User: How can a binder grip a mostly helical surface where oily aromatic and methionine side chains lie among charged ones? The target is a bacterial gamma carbonic anhydrase family protein, and the binder is a nanobody.

Target: MPGGWFKASNAIVVDHVTVGEGSSVWFGAVIRGDIAPITIGKYTNIQDLACVHIDPDAPNRIGNYVSVAHHALCHGDEIGDFCLIGMHAVLMGGSRIGEGCIIGAGAIVTENKVIPPRSLVLGIPGKVVRQVTEQEVEHAKWRAMTYFENAKRWYTRNSGVPDKPLGKGPGM

Starting binder: QLQLVESGGGLVQAGGSLRLSCTASGSTYPAGWFRQGPGKEREFVAYIGRDGDFTYYADSVKGRFTISRDNAKNTLYLQMNSLKSEDTAVYYCAASRGFSSTPLVWGKGTRVTVSS

The predicted pose of the binder on its target:
């Protein structure tokens, strides 16, 4: 995986999707760039069962060192670097998340909402409840780097049989 | 339990160099250094992956500090060159446990004082 990225065999990554160095896409995740481009930066992890999609004419840009936790839905326009998108969180169409944000588990960021950098967002509808601290941003970076290390070890541990294939996707 | 012990701190003149060590009691983990200066919050300094092939540095130390590790000795190093007075701090070793990024395991710290 030097210079590349990891994809679990049962993850679906289709059409116009760009994934940066050191990133990982985990079990059952779906990234579908069929309507507009999706760009995912470096050392970003898209965890189990997460979904990344988009609205027409609205490219989705996910930055570097972002963690998109289990079962999150990223359907907005932008996620800045160093963000944590909590488990089961929902980013609705048109949303823009500034760098260094934490979107709490189960929070819903509504359509066209712009979240300033370094914001902690909780609840339904999602509201900024305080600023994210420097220590919290550094821990988010650490989390993303650790996920890269886990992807490498998962690949190495299963290099003879990395994952059981579920079948061939388009173009396989 | 994983235990981390820092050493190598001391007094050094500005422009000088110092090498810190952190010895772990157990298996290799992703690891790094943090520091806390007088009256400041603890801040990230450097990260190194479990196998030593990935590193990441805070902007304030890029080009001056080098993190490395010797997994045979369960030891993490921080080579600090071109030291400045603002590098004065207690330096803490930290590690993740394999598949979990939290909680971090911390050492007790070693003091570095940079004098003019």
């Amino acid at each position: 995986m030097p210079g590349g990225w990891f994809k679990a065999s049962n993850a679906i990554v289709v059409d116009h999707v760009t994934v940066g160095e050191g990133s990982s896409v985990w079990f059952g995740a779906v990234i579908r760039g069929d309507i507009a481009p999706i760009t995912i930066g470096k050392y970003t992890n898209i965890q189990d069962l997460a979904c990344v999609h988009i609205d027409p004419d609205a490219p989705n840009r996910i930055g570097n060192y972002v963690s998109v936790a289990h079962h999150a839905l990223c359907h907005g326009d932008e996620i800045g670097d160093f963000c944590l998108i909590g488990m089961h969180a929902v980013l609705m169409g048109g949303s823009r998340i500034g760098e260094g944000c934490i979107i709490g588990a189960g929070a819903i960021v509504t359509e066209n909402k712009v979240i300033p950098p370094r914001s902690l967002v909780l609840g339904i509808p999602g509201k900024v409840v305080r600023q994210v601290t420097e220590q919290e941003v550094e821990h988010a970076k650490w989390r993303a780097m650790t996920y890269f290390e886990n992807a490498k070890r998962w690949y190495t541990r299963n290099s003879g049989v990395p994952d059981k294939p579920l079948g061939k996707g388009p173009g396989m | 339990q994983l235990q981390l012990v820092e050493s190598g701190g001391g007094l050094v003149q500005a422009g000088g160099s110092l090498r810190l060590s952190c010895t772990a009691s157990g298996s290799t983990y992703p690891a790094g250094w943090f520091r806390q200066g007088p009256g400041k919050e603890r801040e990230f300094v450097a990260y190194i992956g479990r196998d030593g092939d990935f590193t990441y540095y805070a902007d304030s130390v890029k080009g001056r500090f080098t993190i490395s590790r010797d997994n045979a000795k369960n030891t993490l190093y921080l080579q600090m060159n071109s030291l400045k007075s603002e590098d004065t701090a207690v330096y803490y070793c930290a590690a993740s446990r394999g598949f979990s990024s939290t909680p971090l395991v911390w050492g007790k710290g070693t003091r570095v004082t940079v004098s003019s």

Expert: It needs to cover the oily groups while leaving polar ones with partners or water. The structures and binding effects here are a model's predictions, presumably reasonable, but none is measured. Numbering runs sequentially along each chain, without an antibody scheme.

User: Binder Ser96 rests against target Trp142 and hydrogen-bonds to it. If we swap in Ser96Gln, does the binder hold on any differently?

Expert: Yes, it is predicted to hold on better. Gln96 hydrogen-bonds to target Trp142 and Thr146, probably helped by its longer reach. Binder Tyr47 gains a hydrogen bond to Thr146, and binder Arg50 no longer sits near the like charge of target Arg153. This design becomes the running best.

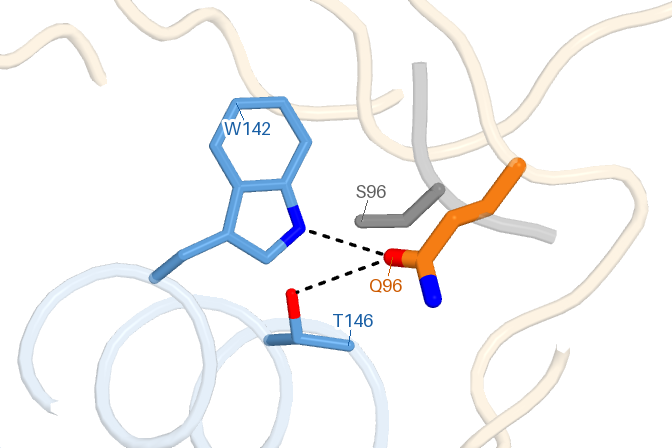
Ser96Gln beside target Trp142 and Thr146, with the old side chain gray, the new one orange and target residues blue. These views use one predicted model apiece and draw its polar contacts as dashes; the text counts only contacts that most of the models share.

User: Binder Ala31 grazes target Trp142, while binder Asp53 forms a salt bridge with target Lys152 near Glu149. Does Ala31Leu with Asp53Gln improve affinity?

Expert: No, predicted affinity drops sharply, and no reliable bound arrangement emerges. Leucine may crowd the interface, or the neutral glutamine may cost a useful salt bridge; the effects cannot be separated.

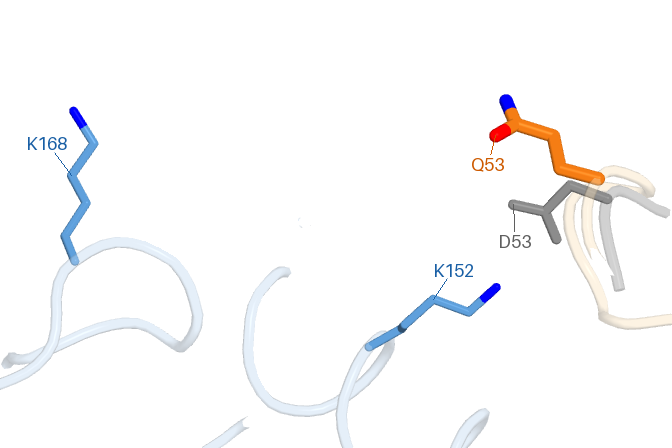
Asp53Gln with target Lys152 and Lys168.

User: Binder Arg50 makes a backbone hydrogen bond to target Glu149, and binder Thr102 has no lasting contact. Would Arg50Ser with Thr102Glu tighten or loosen the grip?

Expert: Tighten it, the prediction says. Ser50 keeps the backbone bond, and Glu102 brushes target His139 and Arg143. Binder Asp51 gains a salt bridge with target Lys152, though it also nears the negative Glu149. A less positive binder may suit these basic target residues, but neither replacement can be credited alone. Both join Gln96 in the running best.

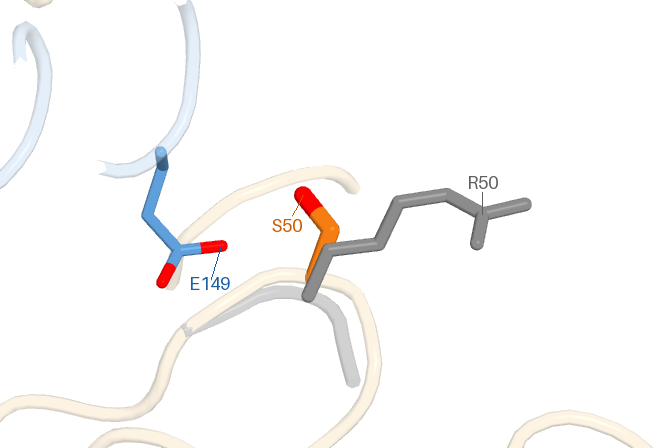
Arg50Ser beside target Glu149.

User: Binder Tyr56 lies against target Tyr65, Lys141 and Met145. True or false: Tyr56His binds less tightly than the running best.

Expert: True, it is expected to bind far less tightly. Its placement is too uncertain to read contacts from. Histidine's smaller, more polar ring probably covers this patch poorly.

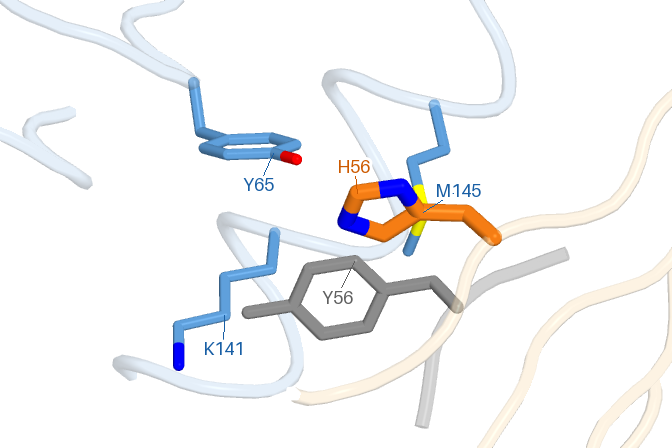
Tyr56His with target Tyr65, Lys141 and Met145.

User: Binder Gly49 only just reaches target Glu149. Does Gly49Tyr compromise binding relative to the running best?

Expert: Yes, it severely compromises predicted binding, leaving no dependable pose. There may be no room for an aromatic ring where glycine has only a hydrogen.

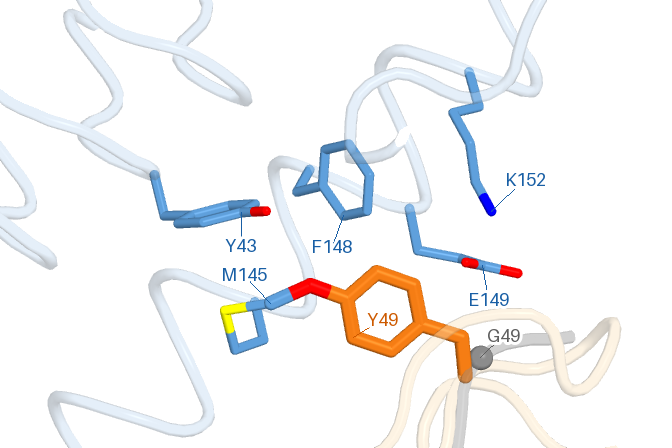
Gly49Tyr with target Tyr43, Met145, Phe148, Glu149 and Lys152.

User: Binder Pro30 presses against target Glu149, to which binder Ser50 makes its backbone bond. After Pro30Gly and Ser50Arg, does binding go down?

Expert: Yes, computed binding goes far down, and the complex is uncertain. Earlier designs accommodate Arg50, so losing proline's rigidity is a plausible cause, though this pair does not isolate it.

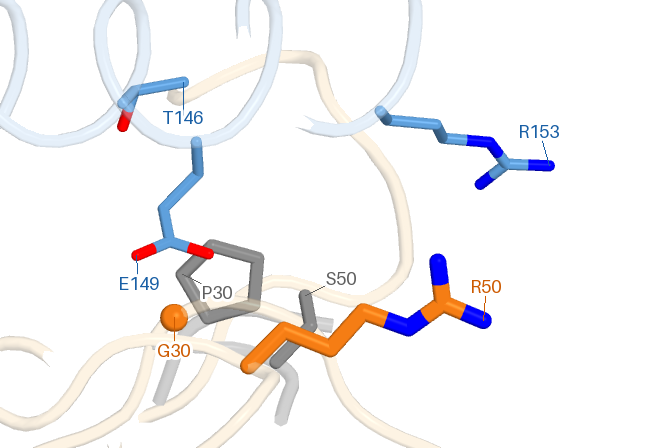
Ser50Arg and Pro30Gly with target Thr146, Glu149 and Arg153.

User: Binder Tyr47 covers target Trp142 and Met145 and hydrogen-bonds to the side chain and backbone of target Thr146. With Tyr47Pro, does the binder hold on differently?

Expert: Yes, it loses much of its predicted hold. Pro47 still meets Trp142 and Met145, but the bonds to Thr146 vanish, including the one from binder Gln96, and the binder shifts. Proline lacks the hydroxyl and may also distort the framework strand.

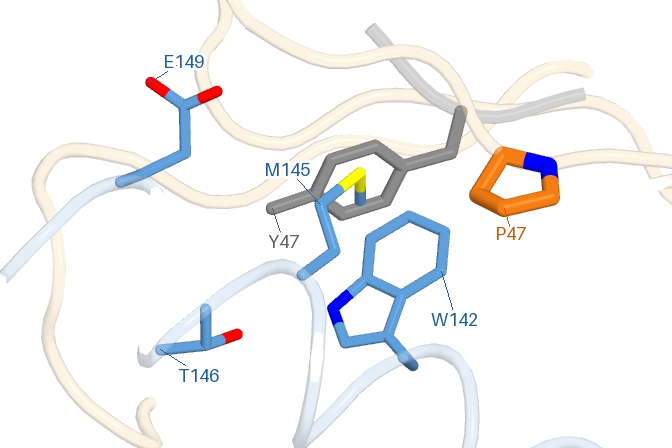
Tyr47Pro with target Trp142, Met145, Thr146 and Glu149.

User: Returning to binder Pro30, which leans on target Glu149, does Pro30Leu improve affinity?

Expert: No, modelled affinity drops steeply. Leu30 instead contacts target Trp142, Met145 and Thr146 in an altered pose, and binder Tyr47 loses its bonds to Thr146. Proline's compact, rigid ring may position this loop as neither leucine nor glycine can.

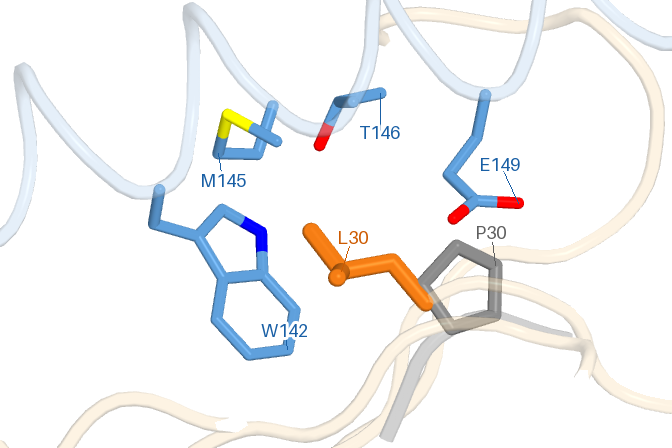
Pro30Leu with target Trp142, Met145, Thr146 and Glu149.

User: Binder Tyr29 skims target Arg153. Would Tyr29Glu tighten or loosen the grip?

Expert: Loosen it greatly, by the prediction. Glu29 forms a salt bridge with Arg153, and binder Gly98 adds a backbone bond to it, while binder Gln96 loses its bond to target Trp142. These contacts do not readily explain so large a loss, although exposed salt bridges often contribute little because water competes for the charges.

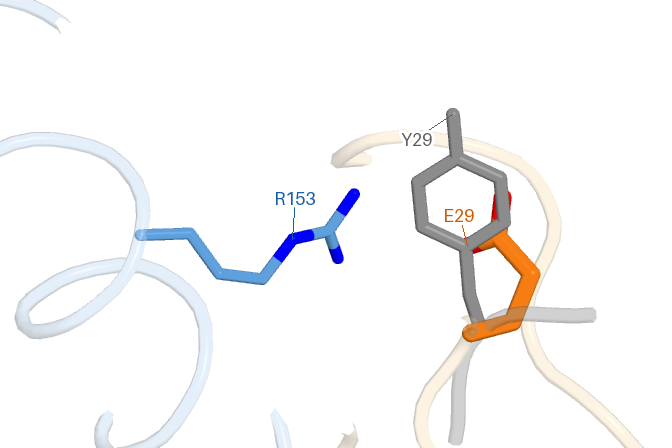
Tyr29Glu beside target Arg153.

User: Binder Tyr47 engages target Trp142, Met145 and Thr146; binder Phe54 nestles against target Tyr43, Met145 and Phe148. True or false: Tyr47Met with Phe54Val binds less tightly than the running best.

Expert: True, predicted binding is much weaker. Val54 keeps the same neighbours, and Met47 touches target Lys141, Trp142 and Met145 without bonding to Thr146. The binder also moves. The missing hydroxyl, the reduced aromatic surface or both could be responsible.

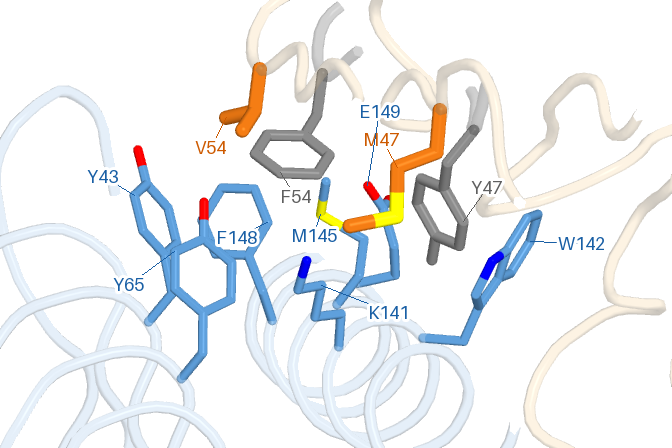
Tyr47Met and Phe54Val with target residues including Tyr43, Trp142, Met145 and Phe148.

User: Binder Leu104 sits against target Trp142. Does Leu104Asp compromise binding?

Expert: Yes, computed binding suffers badly, with no trustworthy placement of the binder. A carboxylate is costly to strip of water and probably makes a poor partner for this largely nonpolar ring system.

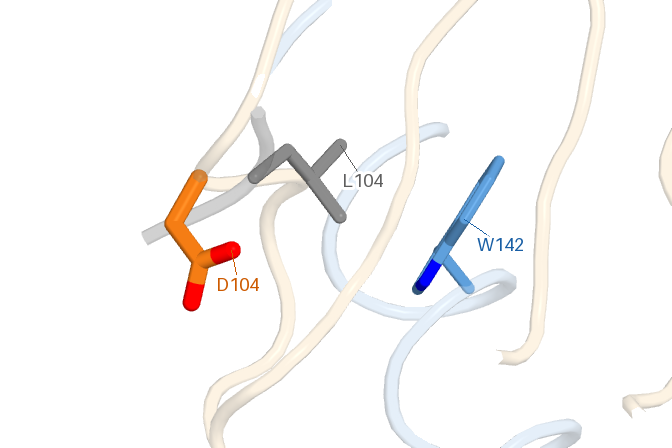
Leu104Asp laid onto the earlier design's pose, beside target Trp142.

User: After Leu104Ile, at that same contact with target Trp142, does binding go down?

Expert: Yes, it is predicted to fall a long way. Ile104 still touches Trp142, but binder Phe44 loses that contact, and binder Phe99 loses its backbone bond to target Asn150. Isoleucine branches closer to the backbone, so shape seems to matter here as well as oiliness.

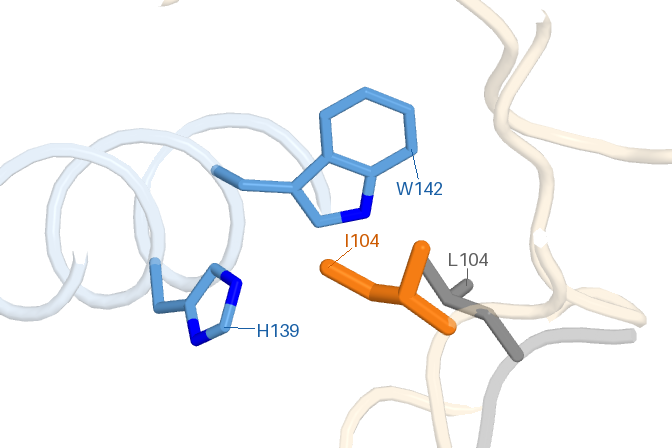
Leu104Ile with target His139 and Trp142.

User: Binder Tyr56 covers target Tyr65, Lys141 and Met145, and binder Gln96 bonds to target Trp142 and Thr146. If we swap in Tyr56Glu and Gln96Thr, does the hold change?

Expert: Yes, the modelled hold is far weaker. Glu56 hydrogen-bonds to Tyr65 and touches Met145 but leaves Lys141. Thr96 rests on Trp142 without glutamine's hydrogen bonds. Lost aromatic cover and shorter polar reach may each contribute.

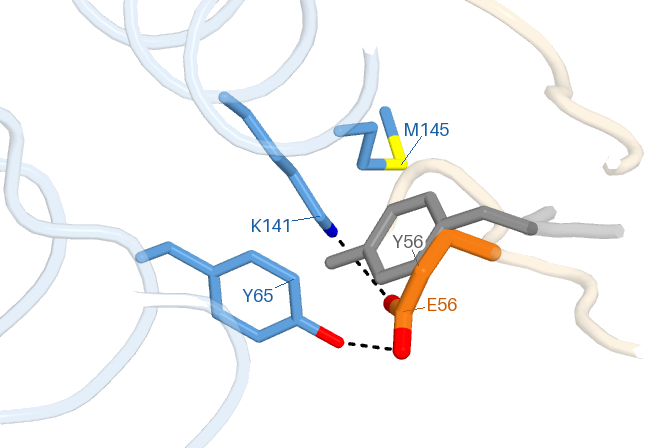
Tyr56Glu with target Tyr65, Lys141 and Met145.

User: Binder Gly49 grazes target Glu149, while binder Phe99 lies on target Asn150 and Arg153, with a backbone bond to Asn150. Does Gly49Ser with Phe99Tyr improve affinity?

Expert: No, expected affinity drops heavily. In a displaced pose, Ser49 presses on Glu149, Tyr99 merely brushes target Thr146 and Asn150, and binder Pro30 leaves Glu149. Either added hydroxyl might be hard to accommodate.

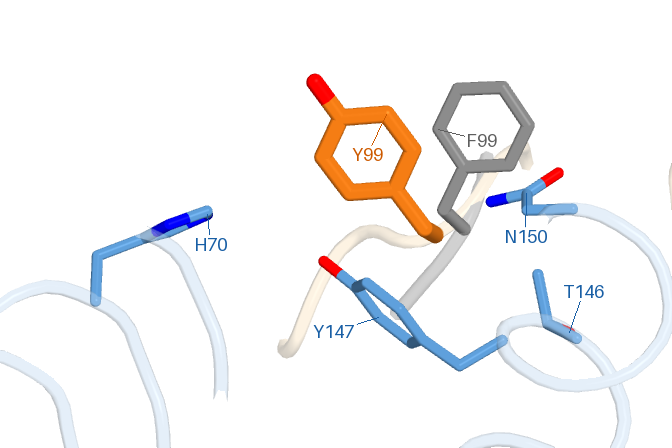
Phe99Tyr, with the old binder laid onto the new pose, near target His70, Thr146, Tyr147 and Asn150.

User: Binder Ala31 scarcely meets target Trp142, and binder Tyr56 spans target Tyr65, Lys141 and Met145. Would Ala31Met with Tyr56Trp tighten or loosen the grip?

Expert: Loosen it greatly, as modelled. Met31 still hardly reaches Trp142, and Trp56 gives up Tyr65. The binder resettles, losing its Tyr47 bonds to target Thr146 and its Phe54 contact with target Phe148. Extra bulk at either position may push it out of register.

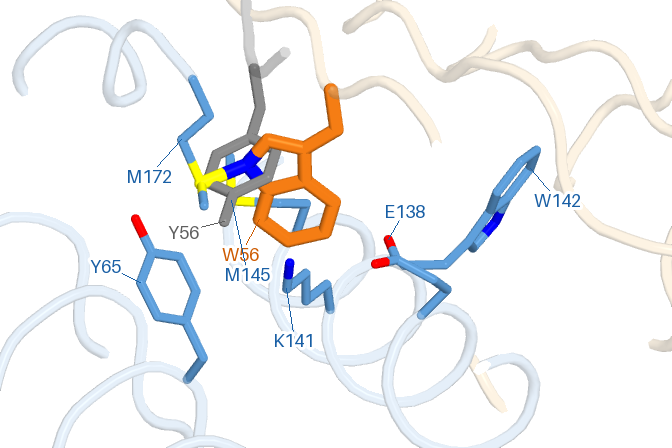
Tyr56Trp with target residues including Tyr65, Lys141, Trp142 and Met145.

User: Binder Gly32 lightly touches target Trp142, and binder Tyr47 contacts target Trp142, Met145 and Thr146. True or false: Gly32Val with Tyr47Phe binds less tightly than the running best.

Expert: True, far less tightly in the prediction, which yields no convincing complex. Phenylalanine lacks the hydroxyl for bonding to Thr146, and valine may crowd Trp142; either could account for the loss.

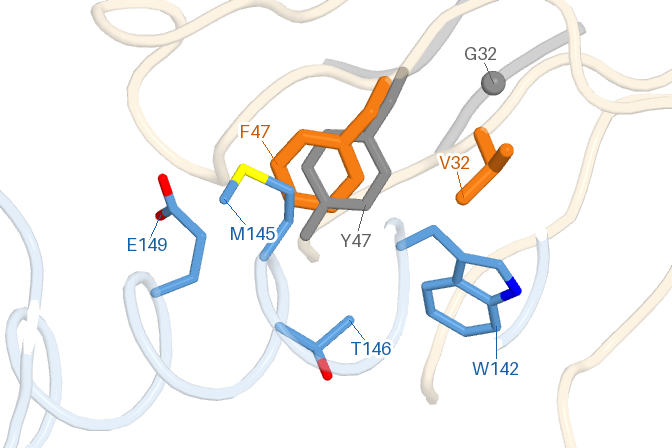
Tyr47Phe and Gly32Val with target Trp142, Met145, Thr146 and Glu149.

User: Does Gly32Lys alone, at that light contact with target Trp142, compromise binding?

Expert: Yes, predicted binding is much poorer, and the binder's position is unresolved. As with valine, space beside Trp142 may be too limited, and lysine also brings a charge.

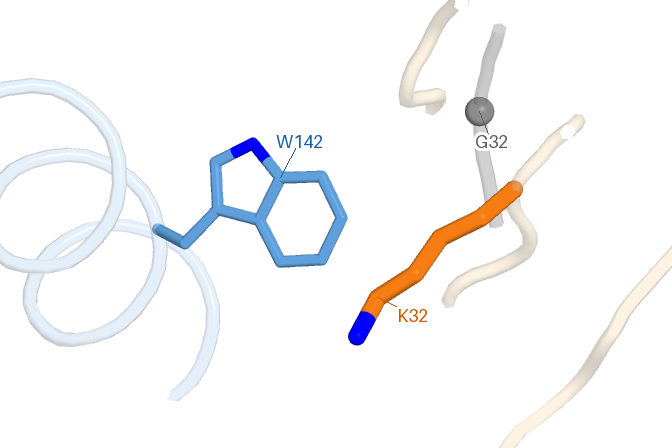
Gly32Lys beside target Trp142.

User: Which design is best overall?

Expert: The one carrying Arg50Ser, Ser96Gln and Thr102Glu. It is predicted to bind far better than the start, with moderate confidence in its interface.

Its sequence: QLQLVESGGGLVQAGGSLRLSCTASGSTYPAGWFRQGPGKEREFVAYIGSDGDFTYYADSVKGRFTISRDNAKNTLYLQMNSLKSEDTAVYYCAAQRGFSSEPLVWGKGTRVTVSS

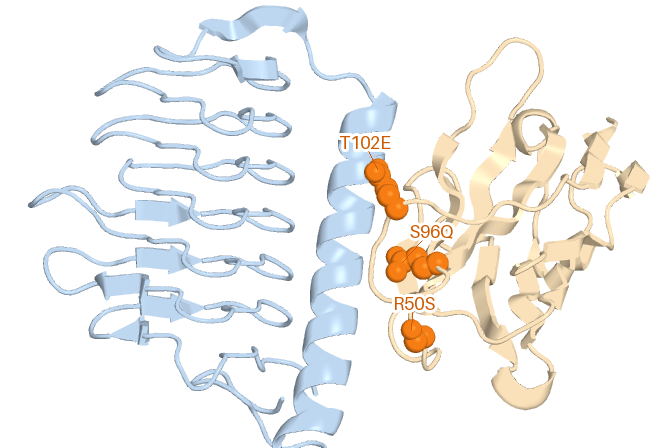
The whole final complex, with the target pale blue, the binder pale orange and side chains that differ from the start as orange spheres.

User: What does this target want from a binder?

Expert: The predictions favor closely fitted nonpolar cover for target Trp142 and Met145. Binder Phe34, Phe44, Tyr47 and Leu104 surround the tryptophan, while binder Phe54 and Tyr56 lay aromatic rings over the methionine and its neighbours. They also favor polar groups with enough reach to bond to target Thr146, as binder Tyr47 and Gln96 do.

Along the target's polar stretch from Glu149 to Arg153, the favored binder offers a rigid Pro30, an aromatic Phe99 and an acidic Asp51 paired with target Lys152. Binder Ser50 and Glu102 are supported only as a pair.

The predictions argue against bulky side chains at binder Gly32 and Gly49, charge or altered branching at Leu104, and giving up the tyrosines at 47 and 56. They also caution against trusting a new contact on its own, since an added salt bridge or oily contact can come with a much poorer fit overall.